The starting design is a 63-residue minibinder that lays two helices against NrdI, an SPbeta prophage-derived protein from Bacillus subtilis. The structures and changes in binding described here are all predicted, not measured.

Target sequence: MTYESKTGNVKRFVKALQQEFDVEAIEITDDTIINQEFIHITYTIGFGEVPERTLSFINKNKNKIRGVAVSGNKVWGDNYGLAGDKLSAKFHTPLLLKFELSGTKQDLQKIIQEVQLIDKHNTKLDQAQ

Starting design: PSNEELEKLIAIHKAMMYAAQDVFDFLQINDDGSEEMARLIREVLDIQKSLMSTIKRLEAQIQ

Structure prediction before any mutation:
Amino acid sequence: MTYESKTGNVKRFVKALQQEFDVEAIEITDDTIINQEFIHITYTIGFGEVPERTLSFINKNKNKIRGVAVSGNKVWGDNYGLAGDKLSAKFHTPLLLKFELSGTKQDLQKIIQEVQLIDKHNTKLDQAQ
Amino acid sequence: PSNEELEKLIAIHKAMMYAAQDVFDFLQINDDGSEEMARLIREVLDIQKSLMSTIKRLEAQIQ
Repeated sequence: MTYESKTGNVKRFVKALQQEFDVEAIEITDDTIINQEFIHITYTIGFGEVPERTLSFINKNKNKIRGVAVSGNKVWGDNYGLAGDKLSAKFHTPLLLKFELSGTKQDLQKIIQEVQLIDKHNTKLDQAQ
Repeated sequence: PSNEELEKLIAIHKAMMYAAQDVFDFLQINDDGSEEMARLIREVLDIQKSLMSTIKRLEAQIQ
């Protein structure tokens, strides 16, 4: 999985996830290229904008993205986690989870479950060939 | 107030939300777990809630 974090919320979520699930995680830079199927975890800017680095990264790797998750803050009302909705619509990829700040144990369980479903579908497709 | 005046007020209040967000981000990065830090964070969240309430009320008035 790949991620971008501004204030540490997403990074803390990813670190907590890695304690419960065997997964490689890459914090993206402006130059990150990925050669594998991935999910991406990001945050929401203000009234629902997508972080520029995340947008550029996914554009460069759009054929390999299999899902997004987004951190947000409910004080922004209807814009809570809107970056995830925008990414899902733009890149035709599932929005797997919206979570508040660093997330909860239930959020970790949800994202693990979603990743396992993605892996299960890919395994079935490979076996059916 | 006219739609033009309402849009201007909304834009100013949105700028205040971004400024409050900068304070929240700073407090979150530097959170030491103290009661004073928890108070400061709660106060910023209350400011943001008030600003969002005002923005929604002003947006509802645009014809």

On the binder's first helix, K14, M17 and Y18 gather around target F47, while M17 and Q21 meet target W76. Further along, binder F24 rests on target L101, and binder D25, Q28 and I29 face a polar patch of target K6, T7 and N9. The second helix sets Q48 and K49 against target V75, with M52 and I55 reaching toward target F47.

## Variant 1: M52I

If M52I is tested, it should come out behind the starting design, which remains the current lead. Binder M52 touches both F47 and W76 on the target, a span that shorter, branched isoleucine may be unable to cover, though the new pose is too uncertain to tell.

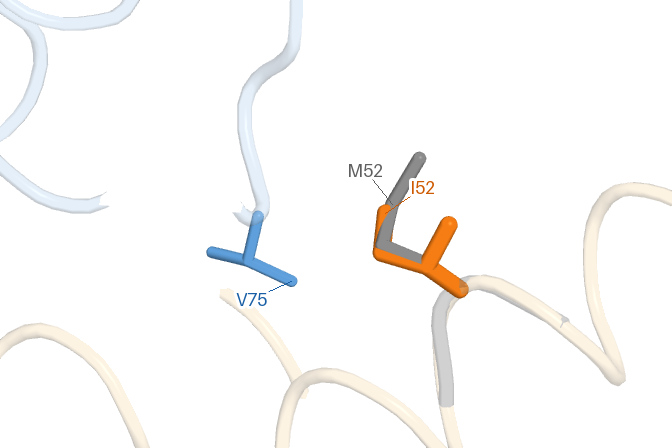
M52I near target V75, with the old binder laid onto the new pose, the old side chain gray, the new one orange and the target blue. These views use one predicted model apiece and draw its polar contacts as dashes; the text goes by what most predictions agree on, which may be fewer bonds.

## Variant 2: Q28L

Against the current lead, Q28L is predicted to make a poorer binder. Binder Q28 hydrogen-bonds to target T7 and N9. The variant cannot be placed reliably, but a leucine side chain cannot make such bonds, which probably explains the loss.

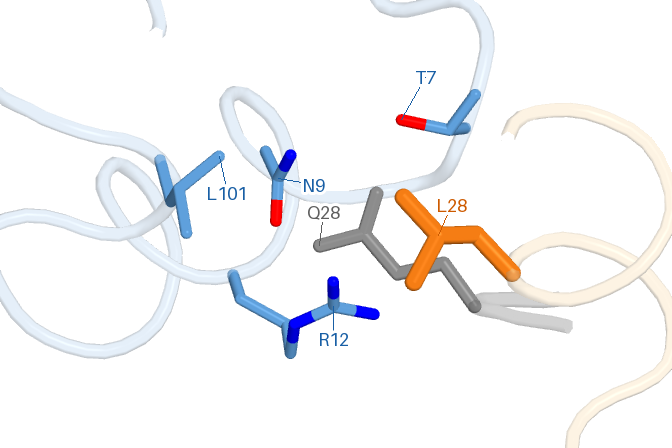
Q28L with target T7, N9, R12 and L101.

## Variant 3: Y18I and Q21M

The Y18I and Q21M variant is expected to be less able to bind the target. Binder Y18 lies against target G46 and F47, and binder Q21 both touches and hydrogen-bonds to target W76. Losing either the ring or the amide could hurt, but the swaps come together and give no dependable pose.

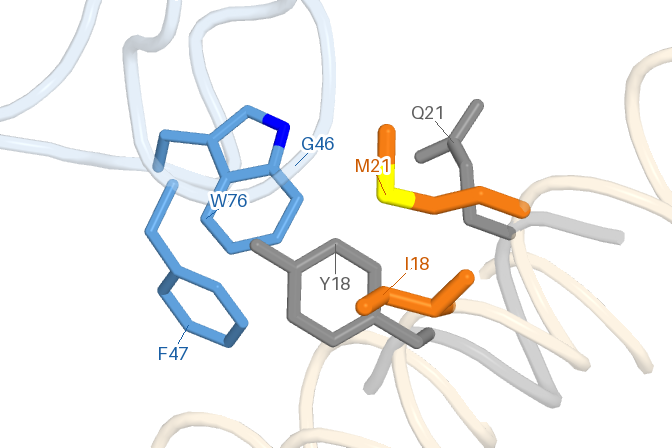
Y18I and Q21M with target G46, F47 and W76.

## Variant 4: I29M

With I29M, computed binding comes out about equal to the current lead's, and the swap is not kept. Binder I29 leans on target T7. Methionine may offer a similar nonpolar surface, although its placement is unresolved.

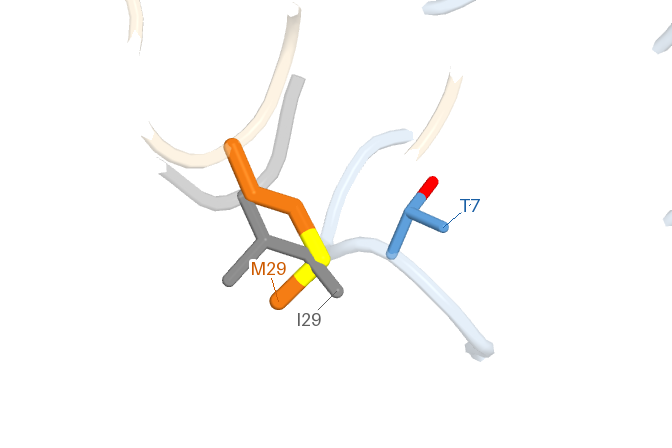
I29M beside target T7.

## Variant 5: F24L and Q28Y

Predicted affinity for the F24L and Q28Y variant goes down slightly. One swap shrinks the side chain resting on target L101, and the other replaces the amide bonded to target T7 and N9 with a bulky phenol. The resulting geometry is unclear, and neither swap can be singled out.

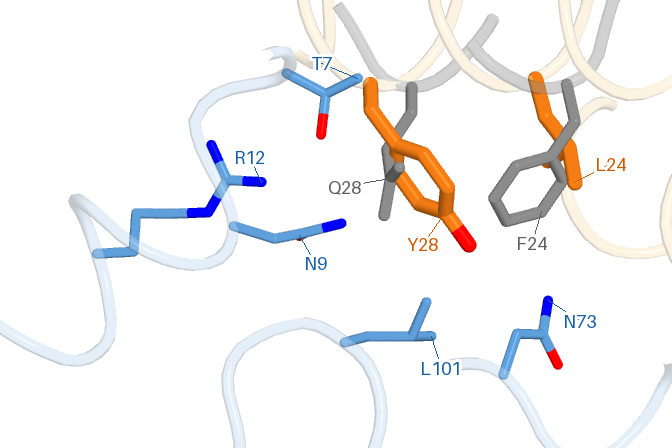
F24L and Q28Y with target T7, N9, R12, N73 and L101.

## Variant 6: Q28E

The prediction for Q28E places it above the current lead, which it replaces. Glutamate keeps the hydrogen bonds to target T7 and N9 and now also packs against T7. It has glutamine's reach, and its charged carboxylate is plausibly a better acceptor for these polar partners.

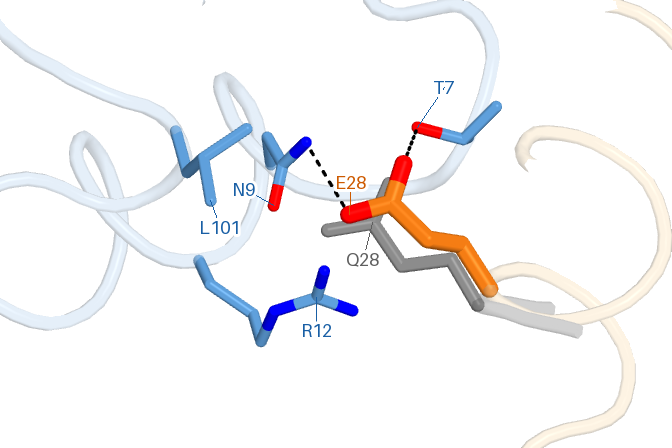
Q28E with target T7, N9, R12 and L101.

## Variant 7: E28T

E28T is predicted to fall far behind the current lead. Threonine can hydrogen-bond, but it is probably too short to reach target T7 and N9 as the binder's glutamate does. There is no trustworthy pose to confirm this, but polarity alone seems insufficient.

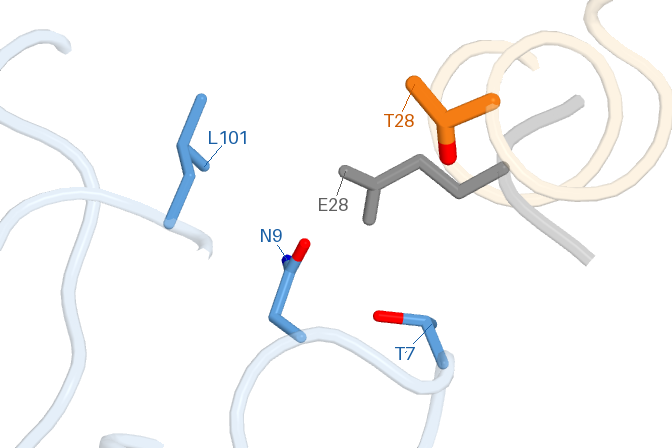
E28T with target T7, N9 and L101.

## Variant 8: F24L and I29Q

Against the current lead, F24L with I29Q is predicted to give a poorer binder. The binder gives up its aromatic ring at target L101 and its nonpolar side chain at target T7, and the new contacts are uncertain. Both variants containing F24L have lost ground, which casts suspicion on that swap without isolating it.

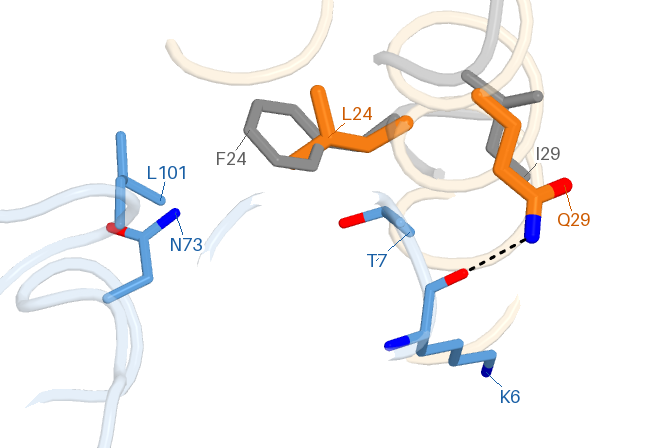
F24L and I29Q with target K6, T7, N73 and L101.

## Variant 9: D25Q

The D25Q variant is expected to be slightly less able to bind. Binder D25 forms a salt bridge with target K6 and touches T7. Glutamine contacts both, but offers K6 a neutral hydrogen bond, probably only a partial substitute for the charge pair. Hydrogen bonds in the current lead from binder Y18 to the target F47 backbone and from binder Q21 to target W76 also disappear.

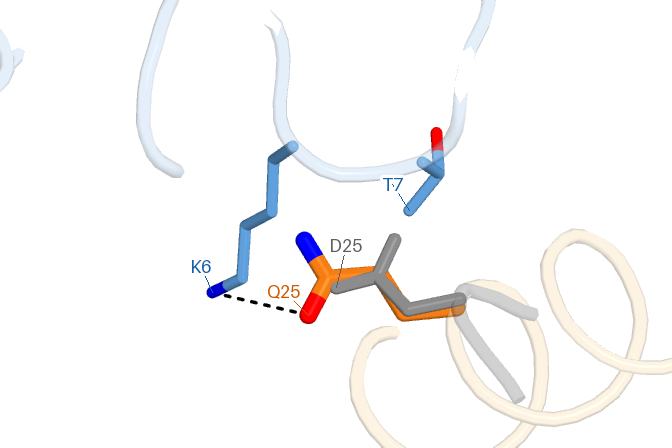
D25Q beside target K6 and T7.

## Variant 10: L45Q and Q48M

With L45Q and Q48M, modelled binding comes out stronger, and both swaps enter the current lead. Binder L45 only grazes target N73 and V75, whereas Q45 settles against V75. Binder M48 keeps the contact with target V75 and adds W76, a hydrophobic pair that should suit a long, flexible thioether. The gain comes despite losing the bond from binder Y18 to the target F47 backbone.

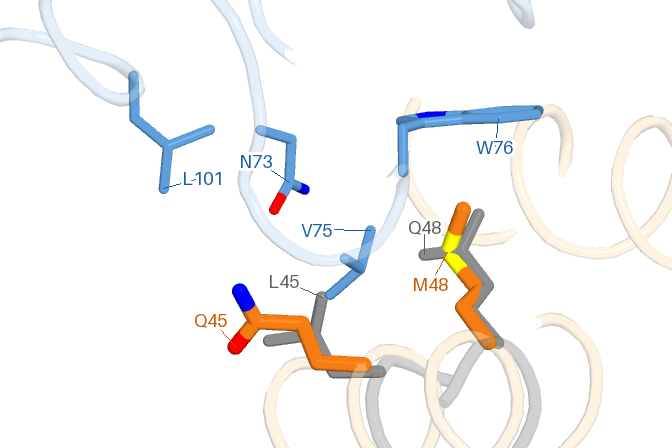
L45Q and Q48M with target N73, V75, W76 and L101.

## Variant 11: E28Q, I29M, Q45F and D46E

Predicted affinity for the E28Q, I29M, Q45F and D46E variant drops sharply. No reliable pose emerges. E28Q undoes an earlier gain at target T7 and N9, so it is a natural suspect, but phenylalanine may also fit poorly against target V75. I29M alone made little difference earlier, and binder D46 has no lasting target contact to lose.

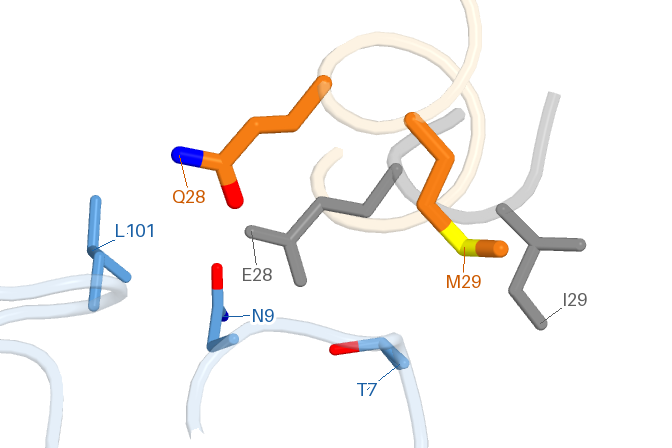
E28Q and I29M with target T7, N9 and L101.

## Variant 12: M37V, I41M, K49R and K56E

The calculation places M37V, I41M, K49R and K56E together above the current lead, and all are carried forward. Binder R49 lies against target V75 much as lysine did, while binder positions 37 and 41 make no steady contact before or after. K56E removes a glancing approach to target D78. These contacts do not explain the improvement.

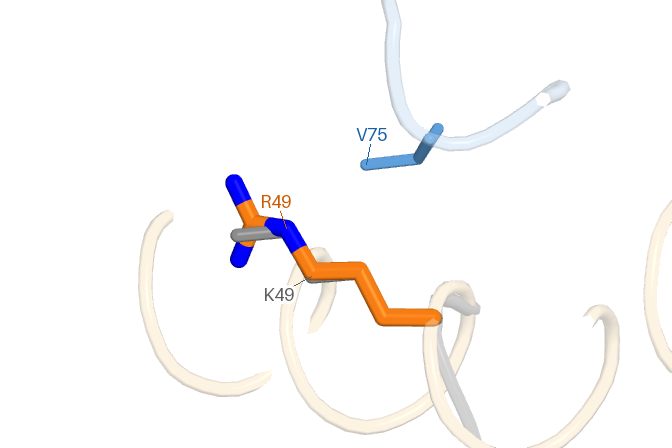
K49R beside target V75.

## Variant 13: M41K and M48Q

If M41K and M48Q are tested together, they should come out behind the current lead. Back as glutamine, binder residue 48 holds target V75 but loses W76, while binder residue 41 stays out of the interface. The lost tryptophan contact is the likelier cause, and a new hydrogen bond from binder Q45 to target N73 apparently fails to compensate.

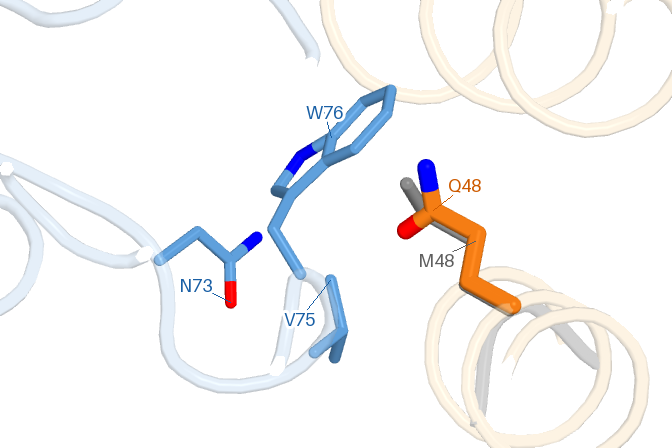
M48Q with target N73, V75 and W76.

## Variant 14: L51I

L51I is predicted to make a better binder and joins the current lead. Neither side chain makes sustained contact with the target, so the interface offers no direct explanation. Altered packing between the binder's helices is one possibility.

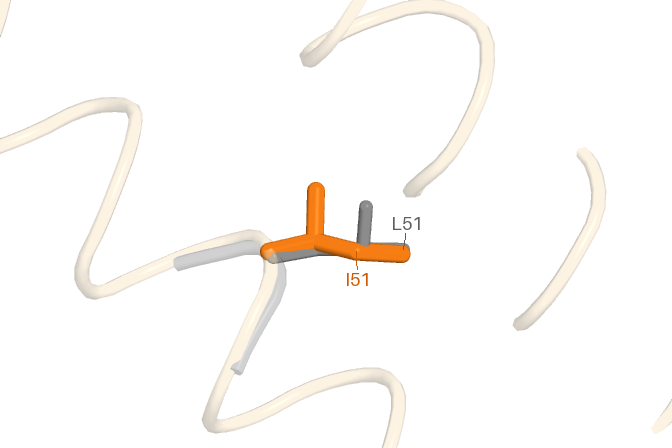
L51I, with no target residue close enough to draw.

## Variant 15: E7N, A11S, M16R and T54I

The E7N, A11S, M16R and T54I variant is expected to bind about as well as the current lead, and is not adopted. None of these binder positions engages the target steadily, before or after, which fits the neutral result.

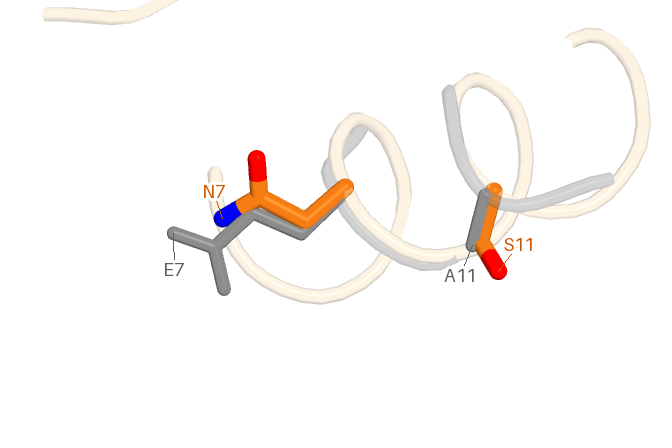
E7N and A11S, with no target residue close enough to draw.

## Variant 16: E28Y

With E28Y, predicted binding comes out far weaker than for the current lead. Tyrosine hydrogen-bonds to target N9 and S102 and lies against N9 and R12, but gives up T7. The salt bridge from binder D25 to target K6 also breaks. The ring's new contacts seem a poor exchange for the polar network around the glutamate.

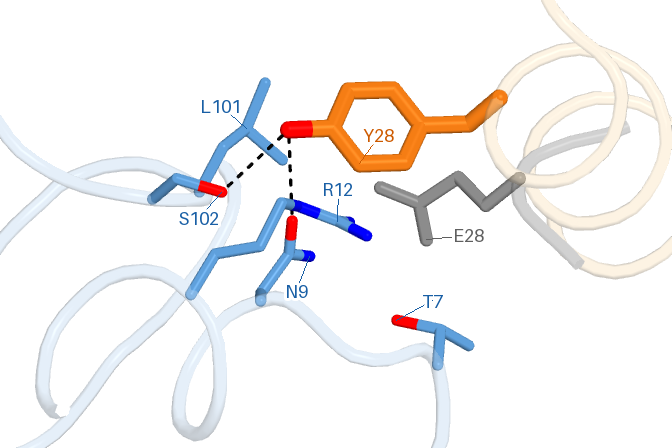
E28Y with target T7, N9, R12, L101 and S102.

## Variant 17: M48L

Predicted affinity for the M48L variant falls steeply. Leucine retains target V75 but loses W76, as glutamine did, suggesting that hydrophobicity needs methionine's reach to be useful here. Elsewhere, binder M52 trades target F47 for V75, and binder F24 leaves target L101.

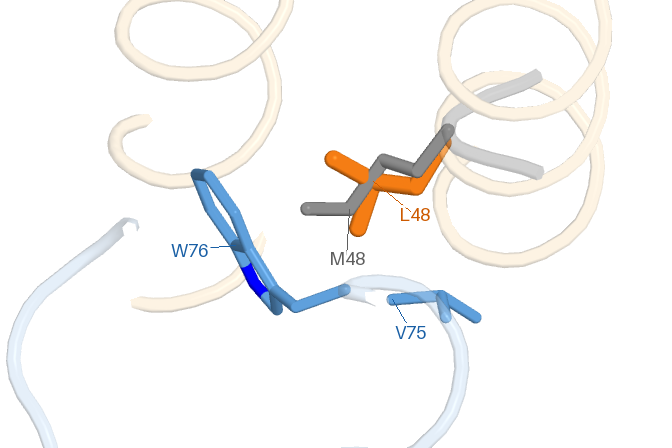
M48L with target V75 and W76.

## The final design

The best design is variant 14, which carries Q28E, M37V, I41M, L45Q, Q48M, K49R, L51I and K56E. It is predicted to bind far better than the start, with moderate confidence in the modelled interface.

Final sequence: PSNEELEKLIAIHKAMMYAAQDVFDFLEINDDGSEEVARLMREVQDIMRSIMSTIERLEAQIQ

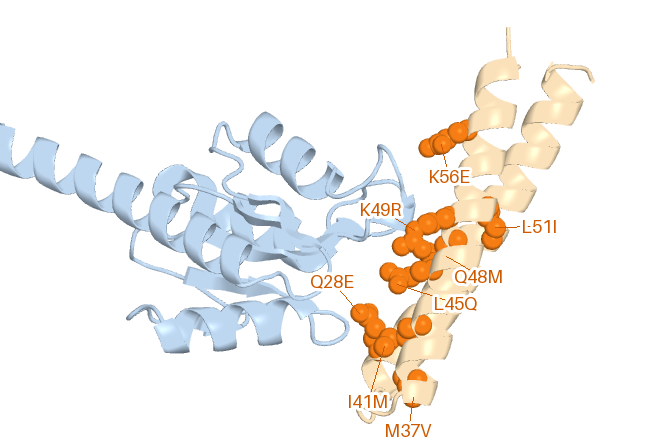
The final complex, with the target pale blue, the binder pale orange and the side chains that differ from the start as orange spheres.

## What this target wants

The predictions favor hydrophobic cover over target F47, V75 and W76. In the final design, binder M17, Y18 and M52 each touch both aromatic rings, K14 lies on F47, and Q21 hydrogen-bonds to W76. Binder Q45 and R49 rest on target V75, with Q45 also bonding to target N73. Long, flexible methionine is preferred at binder positions 48 and 52, where leucine and isoleucine, respectively, fare worse.

At the polar patch, the predictions favor acidic side chains: binder D25 to pair with target K6, and binder E28 to hydrogen-bond with target T7 and N9. Leucine, threonine and tyrosine are best avoided at binder position 28, and swapping D25 for glutamine carries a slight cost. On weaker evidence, the binder should keep F24 against target L101 and a nonpolar residue at position 29 against target T7. Swaps outside the interface, such as L51I, can also improve predicted binding, for reasons the contacts do not reveal.